Client: Which surface does this nanobody cover? The target is a bacterial anti-sigma factor antagonist.

Target sequence: MELSEKKAGKVTVLTLDGRLDASSATDFKDTIKRLIGNNEKFLVIDMKDVTFVDSTGLGGLISCLRNINKANGEIKISSLRDDVRAIFELTRLHSLFEIFHDEQTAVAHFED

Starting nanobody: EVQLVESGGGLVQAGGSLRLSCVASGIISSFGLHAWYRQPPGNERDWVATIIEDYTLYADSVKGRFTVSRDNAKNTLYLQMNSLEPEDTATYYCWDLFDQIWGQGTLVTVSS

Predicted complex (target, then binder):
């Protein structure tokens, strides 16, 4: 899985490309820990190019939500593909996260 | 062909307990994310519980009474149902992330 970062005002947009699974969960969690350590705690996780998730990857996402909340930050998710969105809906994961259709909408909600 | 098979349903008195099992038949890799749903007679399927790794989520109507668990050595997901009420009467289904399929259901009837 490739990770890329960009800034949109106070918000850091972290784009995930590939599989959010057991092979990538550690790198994802380490990236979030680094961002928190740099006081970058307002995050959008853009998942438009996430093609596969497993339980380890989703567990990693939940762990990051908890760590961001502890840091008095906020994490939002954007651009879930239909098959990944179905997993979130069937499991009620969508009740844990603020999920937006696109990155721009998610970023805009930090400014209000 | 991979199939999920629920079992453990039956007739039970109010206040009683049942343990449901969900077993995958065929080739299976690992369990990490599962959901339980139930369909009361004449109604739509309602979410009951989700397990993701060590995280568990429960519908408010069952919280404190139902417990999900997993035995990876047996490729089996369990739903322990305690303090059953007539309102818990339904066909119970499991859903598995890896295969993205539903089981055939097991009927639970709770009599007063």

Consultant: It covers neighbouring helices, where leucine and isoleucine side chains lie among serines, threonines and arginines. Every structure and binding outcome here is computed, and none is measured. Numbering runs sequentially along each chain, without an antibody scheme.

At the start, the binder's CDR2 lies across the target helix running from Ser55 to Arg66 and reaches target Leu93 and Leu96. Binder Leu33, Trp95 and Leu97 meet target Thr91, Leu90 and Ile87, respectively. Binder Tyr37 and Thr50 hydrogen-bond to the target backbone, and binder Trp47 rests on target Arg92. Each design is compared with the template, meaning the best design so far.

Client: So if I introduce G32A and Q100E, does binding go down?

Consultant: Yes, predicted binding drops. In the template, binder Gly32 in CDR1 only grazes target Ser55, and binder Gln100 in CDR3 has no lasting contact. The mutant cannot be placed reliably, and such sparse contacts don't explain why.

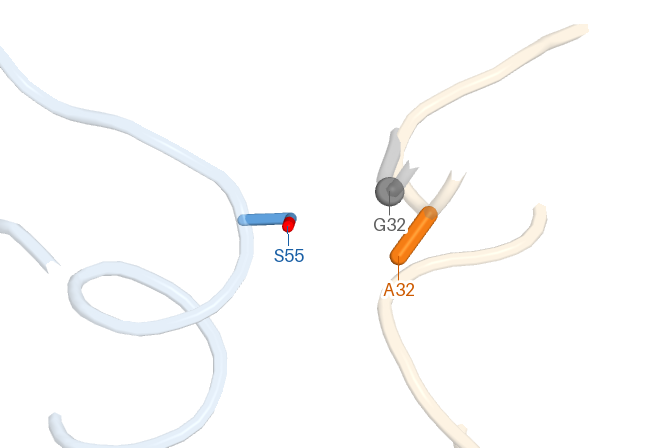
G32A beside target Ser55, with the old side chain gray, the new one orange and target residues blue. Here and below, any dashes link polar atoms that lie close in one sampled model; the text goes by what most predictions agree on, which may be fewer bonds.

Client: T50V with L97M: good idea or bad idea for binding?

Consultant: Bad idea; modelled binding falls. Binder Thr50 in CDR2 touches target Thr91 and hydrogen-bonds to its backbone, while binder Leu97 in CDR3 leans on target Ile87. No dependable complex emerges for the mutant. Valine has threonine's shape without its hydroxyl, so a lost hydrogen bond is plausible, though the methionine may contribute.

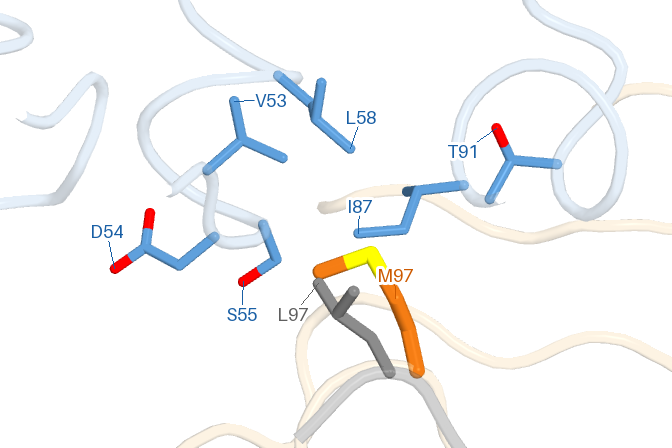
L97M with target Asp54, Ile87 and Thr91.

Client: Real talk, are I52L and Y55L bad news for binding?

Consultant: No, good news: predicted binding rises sharply, and this becomes the template. In CDR2, Leu52 keeps the isoleucine's contacts with target Ser55 and Leu58, while binder Leu33 takes over target Leu93. Binder Tyr55 lies against target Gly59, Ile62 and Arg66; its replacement sits on target Ile62 and Leu96, a hydrophobic pair suited to leucine.

Binder Asp54 also gains a salt bridge to target Arg66, perhaps because the tyrosine ring is gone, although binder Glu53 loses its hold on target Ser55 and Thr56. Neither mutation can take the credit alone.

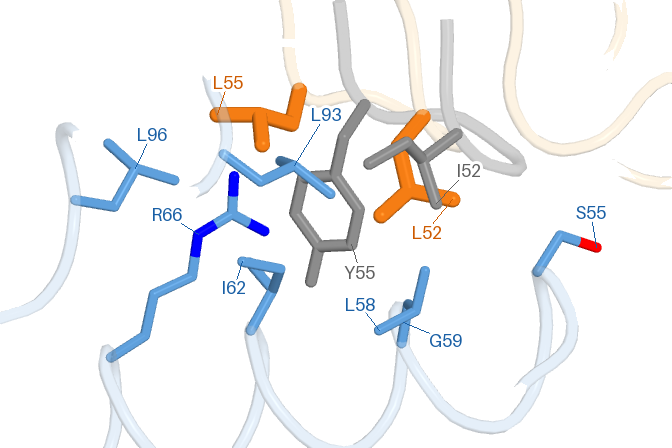
I52L and Y55L among target Ser55, Leu58, Ile62, Arg66 and Leu96.

Client: Do D54E and L55A compromise binding relative to the template?

Consultant: Yes, severely, in the prediction. Binder Glu54 keeps the negative charge but trades the salt bridge to target Arg66 for a hydrogen bond from its own backbone. Binder Ala55 still touches target Ile62 but falls short of Leu96, which binder Leu57 picks up. Side-chain length may matter at both positions.

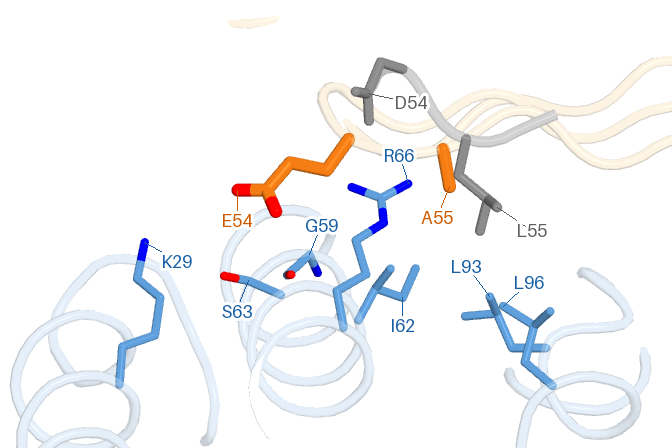
D54E and L55A with target Ile62, Arg66 and Leu96.

Client: So if I introduce D54G and W95F, does binding go down?

Consultant: Yes, it is predicted to drop steeply. Binder Gly54 offers target Arg66 only a backbone hydrogen bond. In CDR3, the smaller Phe95 keeps target Leu90 but loses Thr91, and binder Leu33 and Tyr37 also shed packing. New contacts from binder Leu97 and Phe98 apparently cannot make up for the missing charge pair and coverage.

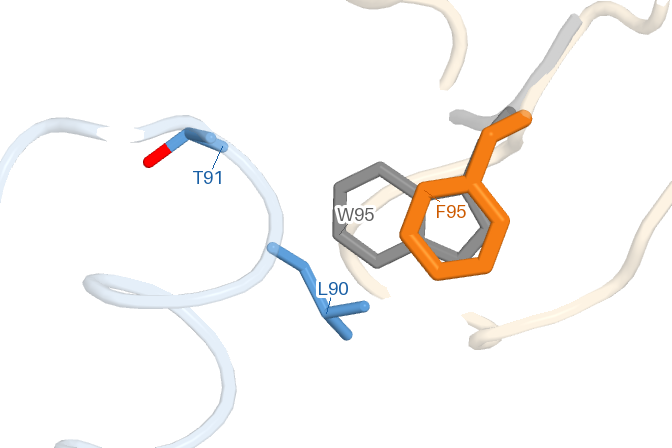
W95F beside target Leu90 and Thr91.

Client: L52K plus D54I: good idea or bad idea?

Consultant: Bad idea; computed binding is far weaker, with no trustworthy placement. Lysine would bring a charge to where binder Leu52 meets target Ser55 and the nonpolar Leu58, and isoleucine cannot form a salt bridge with target Arg66. Either could be costly.

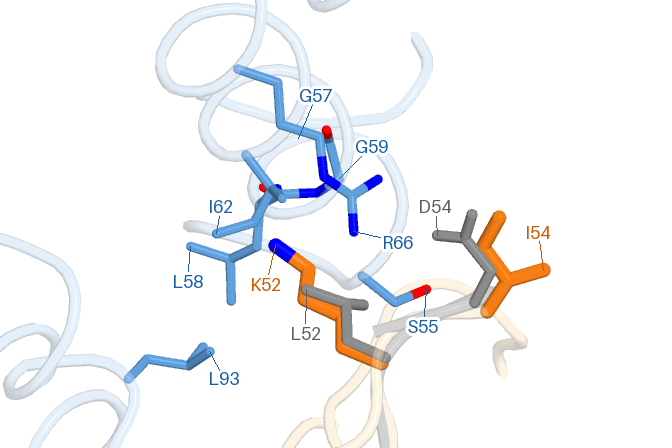
L52K and D54I laid onto the template's pose, near target Ser55, Leu58 and Arg66.

Client: Are T50S and L55V bad news for binding?

Consultant: Yes, predicted binding suffers greatly, and the mutant's position is uncertain. Serine keeps a hydroxyl for the backbone of target Thr91 but lacks the methyl of binder Thr50. Valine is shorter than binder Leu55, which spans target Ile62 and Leu96. Both conservative swaps may leave gaps.

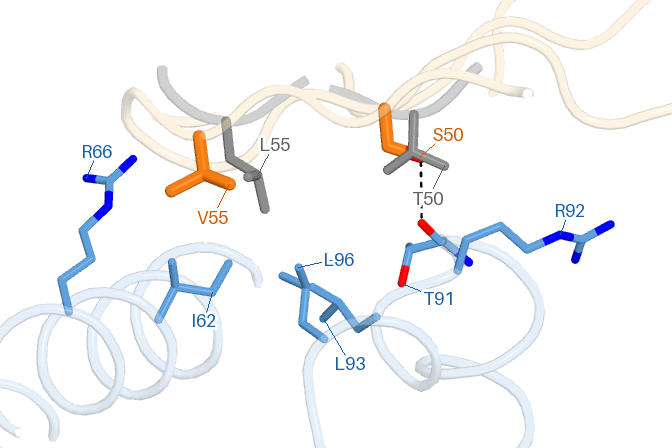
T50S and L55V with target Ile62, Thr91 and Leu96.

Client: Do L33Y and L57R compromise binding relative to the template?

Consultant: Yes, modelled binding is much poorer. Binder Leu33 in CDR1 contacts target Thr91 and Leu93, and binder Leu57 in CDR2 contacts target Arg92 and Leu93. With no reliable structure for the mutant, I can only infer that tyrosine crowds its site or that arginine is repelled by target Arg92.

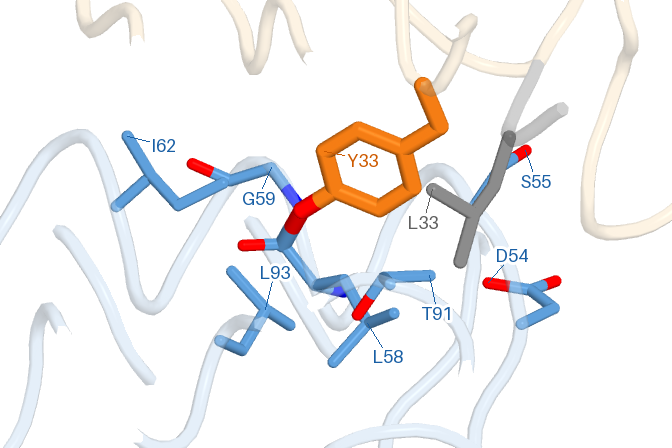
L33Y among target Leu58, Thr91 and Leu93.

Client: If I pair L55V with T50Q instead, does binding go down?

Consultant: Yes, predicted binding plunges, again without a convincing complex. Glutamine may be too long to reproduce the bond from binder Thr50 to target Thr91. Both designs with binder Val55 fare very poorly, which casts suspicion on its reach toward target Ile62 and Leu96, but both also replace Thr50.

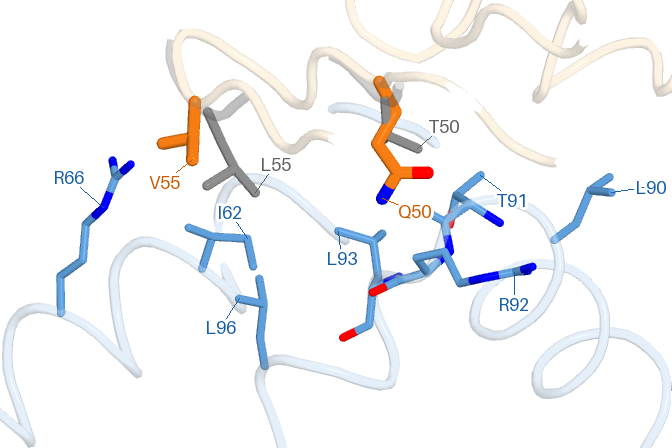
T50Q and L55V laid onto the template's pose, near target Ile62, Thr91 and Leu96.

Client: E53F with F98D: good idea or bad idea?

Consultant: Good idea; predicted affinity rises, and both mutations join the template. Binder Glu53 in CDR2 merely brushes target Ser55 and Gly59, whereas Phe53 lies across both and Thr56. Glycine's lack of a side chain probably leaves room for a flat ring against the helix.

In CDR3, Phe98 rests on the target's Asp54. Its replacement, Asp98, hydrogen-bonds to both the side chain and backbone of target Ser55, although it puts a negative charge near that target aspartate. The pair seems to outweigh any repulsion, but their shares can't be separated.

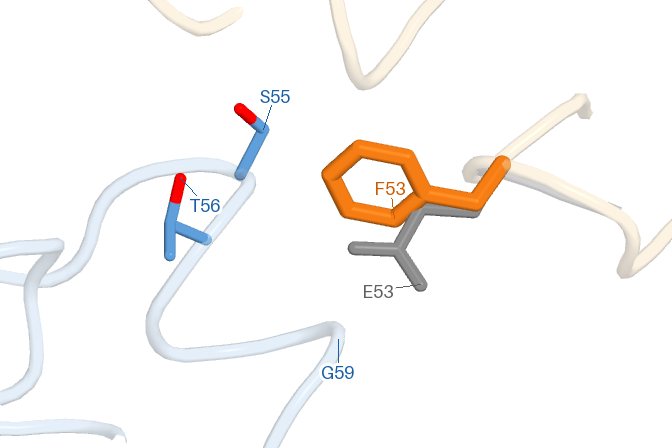
E53F beside target Ser55, Thr56 and Gly59.

Client: Real talk, are L52G and L57I bad news?

Consultant: Yes, computed binding suffers. In this template, binder Leu52 touches target Ser55, Leu58, Gly59 and Leu93, and glycine holds none of them. Binder Ile57 keeps target Arg92 but loses the leucine's contacts with target Leu93 and Leu96. Both changes uncover hydrophobic surface, which likely explains the decline.

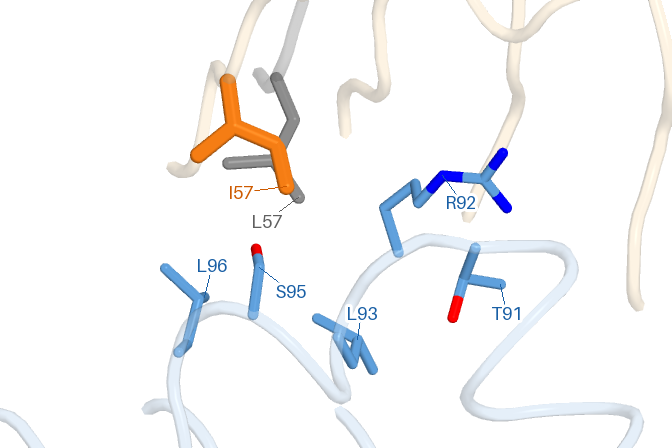
L57I with target Arg92, Leu93 and Leu96.

Client: Do L55W and L97E compromise binding relative to the template?

Consultant: Yes, heavily, according to the prediction, which finds no settled arrangement. Tryptophan may be too bulky for the place binder Leu55 fills against target Ile62 and Leu96. Binder Leu97 touches target Asp54 and Ile87, so glutamate there would face a like charge and a nonpolar side chain.

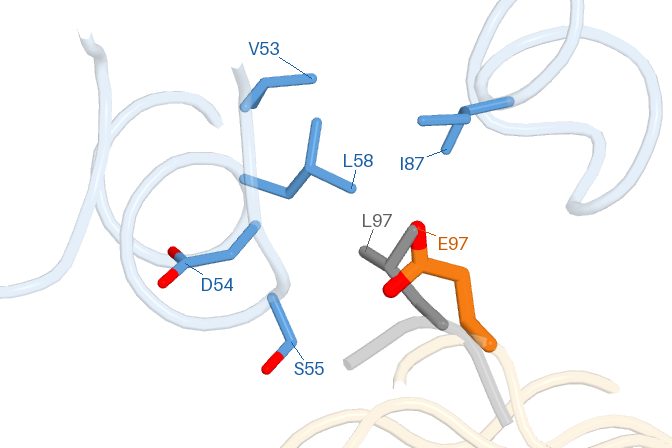
L97E near target Asp54 and Ile87.

Client: So if I introduce F53S and D54E, does binding go down?

Consultant: Yes, it is expected to drop. Binder Ser53 gives up the ring's contacts with target Ser55, Thr56 and Gly59, and binder Glu54 makes no steady contact. Glutamate again fails to reproduce the salt bridge to target Arg66, suggesting that the bridge depends on geometry as well as charge.

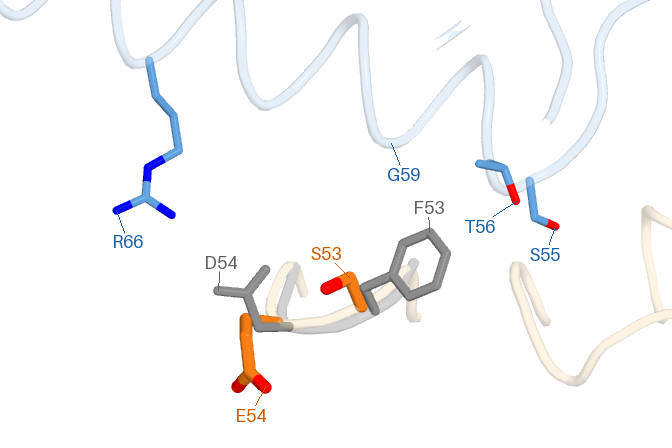
F53S and D54E with target Ser55, Thr56, Gly59 and Arg66.

Client: L33W and D98E: good idea or bad idea for binding?

Consultant: Bad idea; modelled binding falls a long way. Binder Leu33 touches target Ser55 and Thr91, while Trp33 reaches target Ile62, Thr91 and Leu93. Binder Leu52 and Leu57 both lose target Leu93, so the large ring may displace its neighbours. Binder Glu98 keeps the hydrogen bonds to target Ser55 but no longer packs against it, which could also hurt.

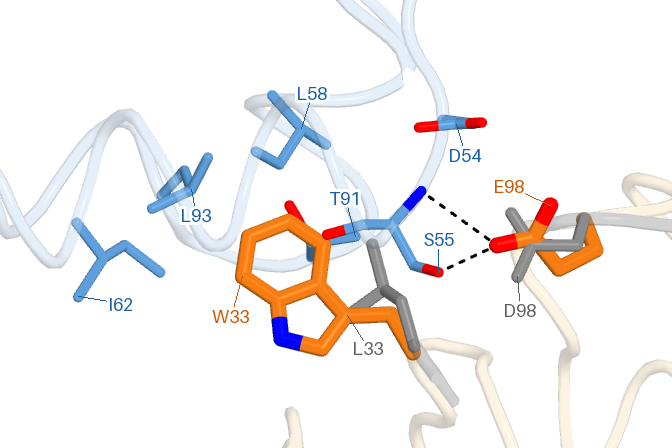
L33W and D98E among target Asp54, Ser55, Ile62, Thr91 and Leu93.

Client: Is L52T together with D98E bad news for binding?

Consultant: Yes, predicted binding suffers badly. Binder Thr52 only skims target Ile62 and Leu93, abandoning the leucine's seat around target Leu58, and binder Phe53 slips off target Thr56 and Gly59. Threonine is probably too short and polar here. Binder Glu98 again keeps its hydrogen bonds while losing packing on target Ser55, so the blame may be shared.

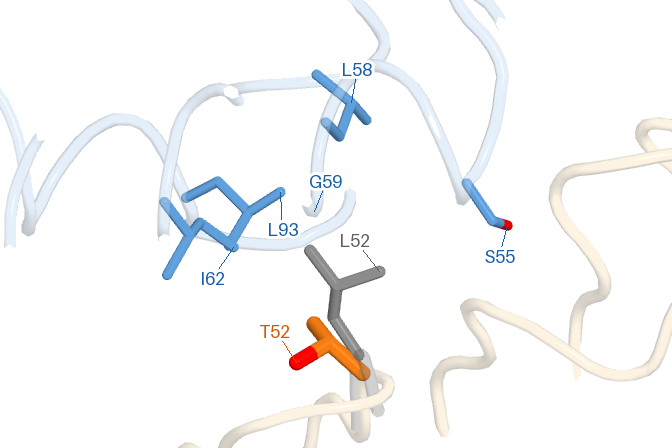
L52T with target Ser55, Leu58, Ile62 and Leu93.

Client: Do L52V and L57P compromise binding relative to the template?

Consultant: Yes, the computed loss is large. Binder Val52 touches only target Ile62, in place of Ser55, Leu58, Gly59 and Leu93, so being hydrophobic seems insufficient. Binder Pro57 lets go of target Arg92, Leu93 and Leu96, and proline may also distort the binder's backbone.

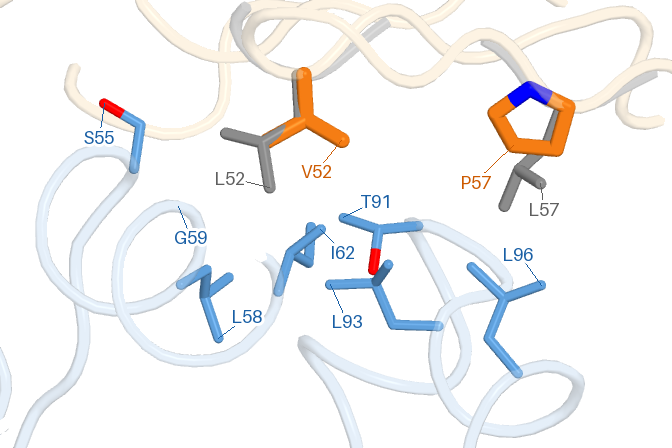
L52V and L57P with target Leu58, Ile62, Leu93 and Leu96.

Client: If I introduce D54M and L57I, does binding go down?

Consultant: Yes, predicted binding drops. The binder's uncharged Met54 loses the salt bridge to target Arg66 and finds no other partner. Binder Ile57 once more holds target Arg92 without Leu93 or Leu96. Isoleucine branches closer to the backbone than leucine, which may spoil the fit despite their equal size.

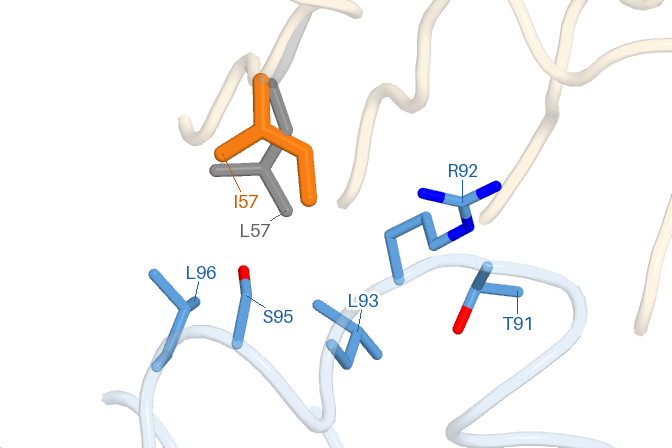
L57I beside target Arg92, Leu93 and Leu96.

Client: D54N with L55G: good idea or bad idea?

Consultant: Bad idea; expected affinity falls sharply. Binder Asn54 exchanges the salt bridge for hydrogen bonds with target Gly59, Ser63 and Arg66. Binder Gly55 leaves target Ile62 and Leu96, and binder Thr50 and Leu52 lose some packing too. The added hydrogen bonds apparently don't repay the loss of a charge pair and a leucine.

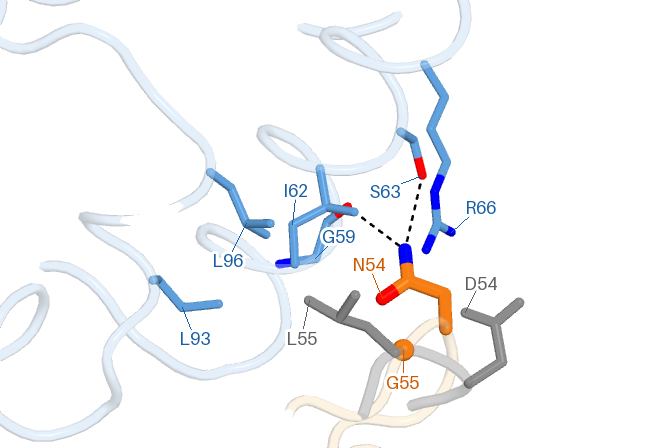
D54N and L55G with target Gly59, Ile62, Ser63, Arg66 and Leu96.

Client: Real talk, are G32N and L97G bad news for binding?

Consultant: No, good news: predicted binding rises, and this becomes the template. Binder Asn32 grazes target Ser55 just as glycine does, and binder Gly97 gives up the leucine's contacts with target Asp54 and Ile87. Binder Leu52 also loses target Gly59, and binder Trp102 loses target Leu90. The contacts don't explain this gain. Glycine might let CDR3 relax, but that is conjecture.

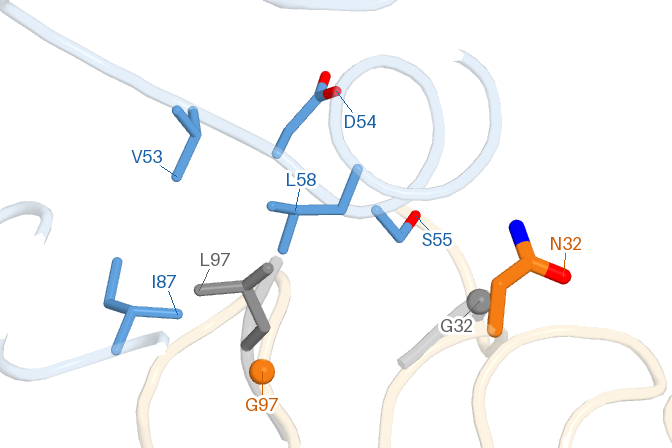
G32N and L97G near target Asp54, Ser55 and Ile87.

Client: Which design is best overall?

Consultant: That one, carrying G32N, I52L, E53F, Y55L, L97G and F98D. It is predicted to bind far better than the starting nanobody, and its interface is modelled with confidence.

Final sequence: EVQLVESGGGLVQAGGSLRLSCVASGIISSFNLHAWYRQPPGNERDWVATILFDLTLYADSVKGRFTVSRDNAKNTLYLQMNSLEPEDTATYYCWDGDDQIWGQGTLVTVSS

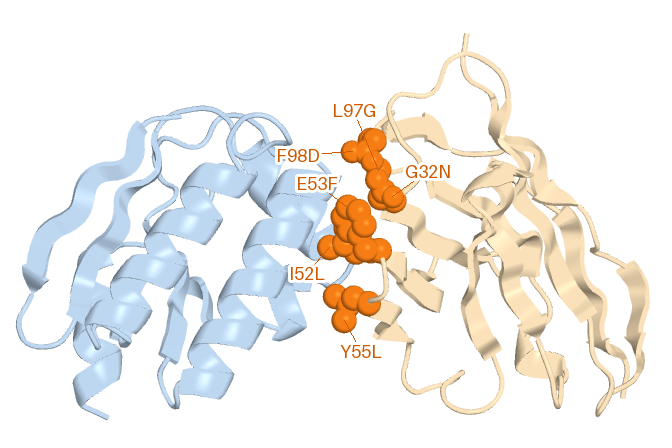
The whole final complex, with the target pale blue, the binder pale orange and side chains that differ from the start as orange spheres.

Client: So what does this target want from a binder?

Consultant: The predictions favor leucines at binder positions 52, 55 and 57, covering target Leu58, Ile62 and Leu93, with binder Phe53 lying over target Ser55, Thr56 and Gly59. They also favor two binder aspartates: Asp54 for the salt bridge to target Arg66, and Asp98 for hydrogen bonds to target Ser55. Binder Leu33, Tyr37, Trp47, Thr50 and Trp95 hold the target's Leu90 to Arg92 stretch, though Tyr37 and Trp47 are never varied. Binder position 97 can do without a side chain, at least alongside Asn32.

Because the mutations come in pairs, each single-position preference is an inference. With that caution, the predictions argue against shortening the CDR2 leucines or moving their branch points, placing large rings at binder positions 33 or 55, adding charge at 52, 57 or 97, replacing Thr50, and lengthening either aspartate to glutamate.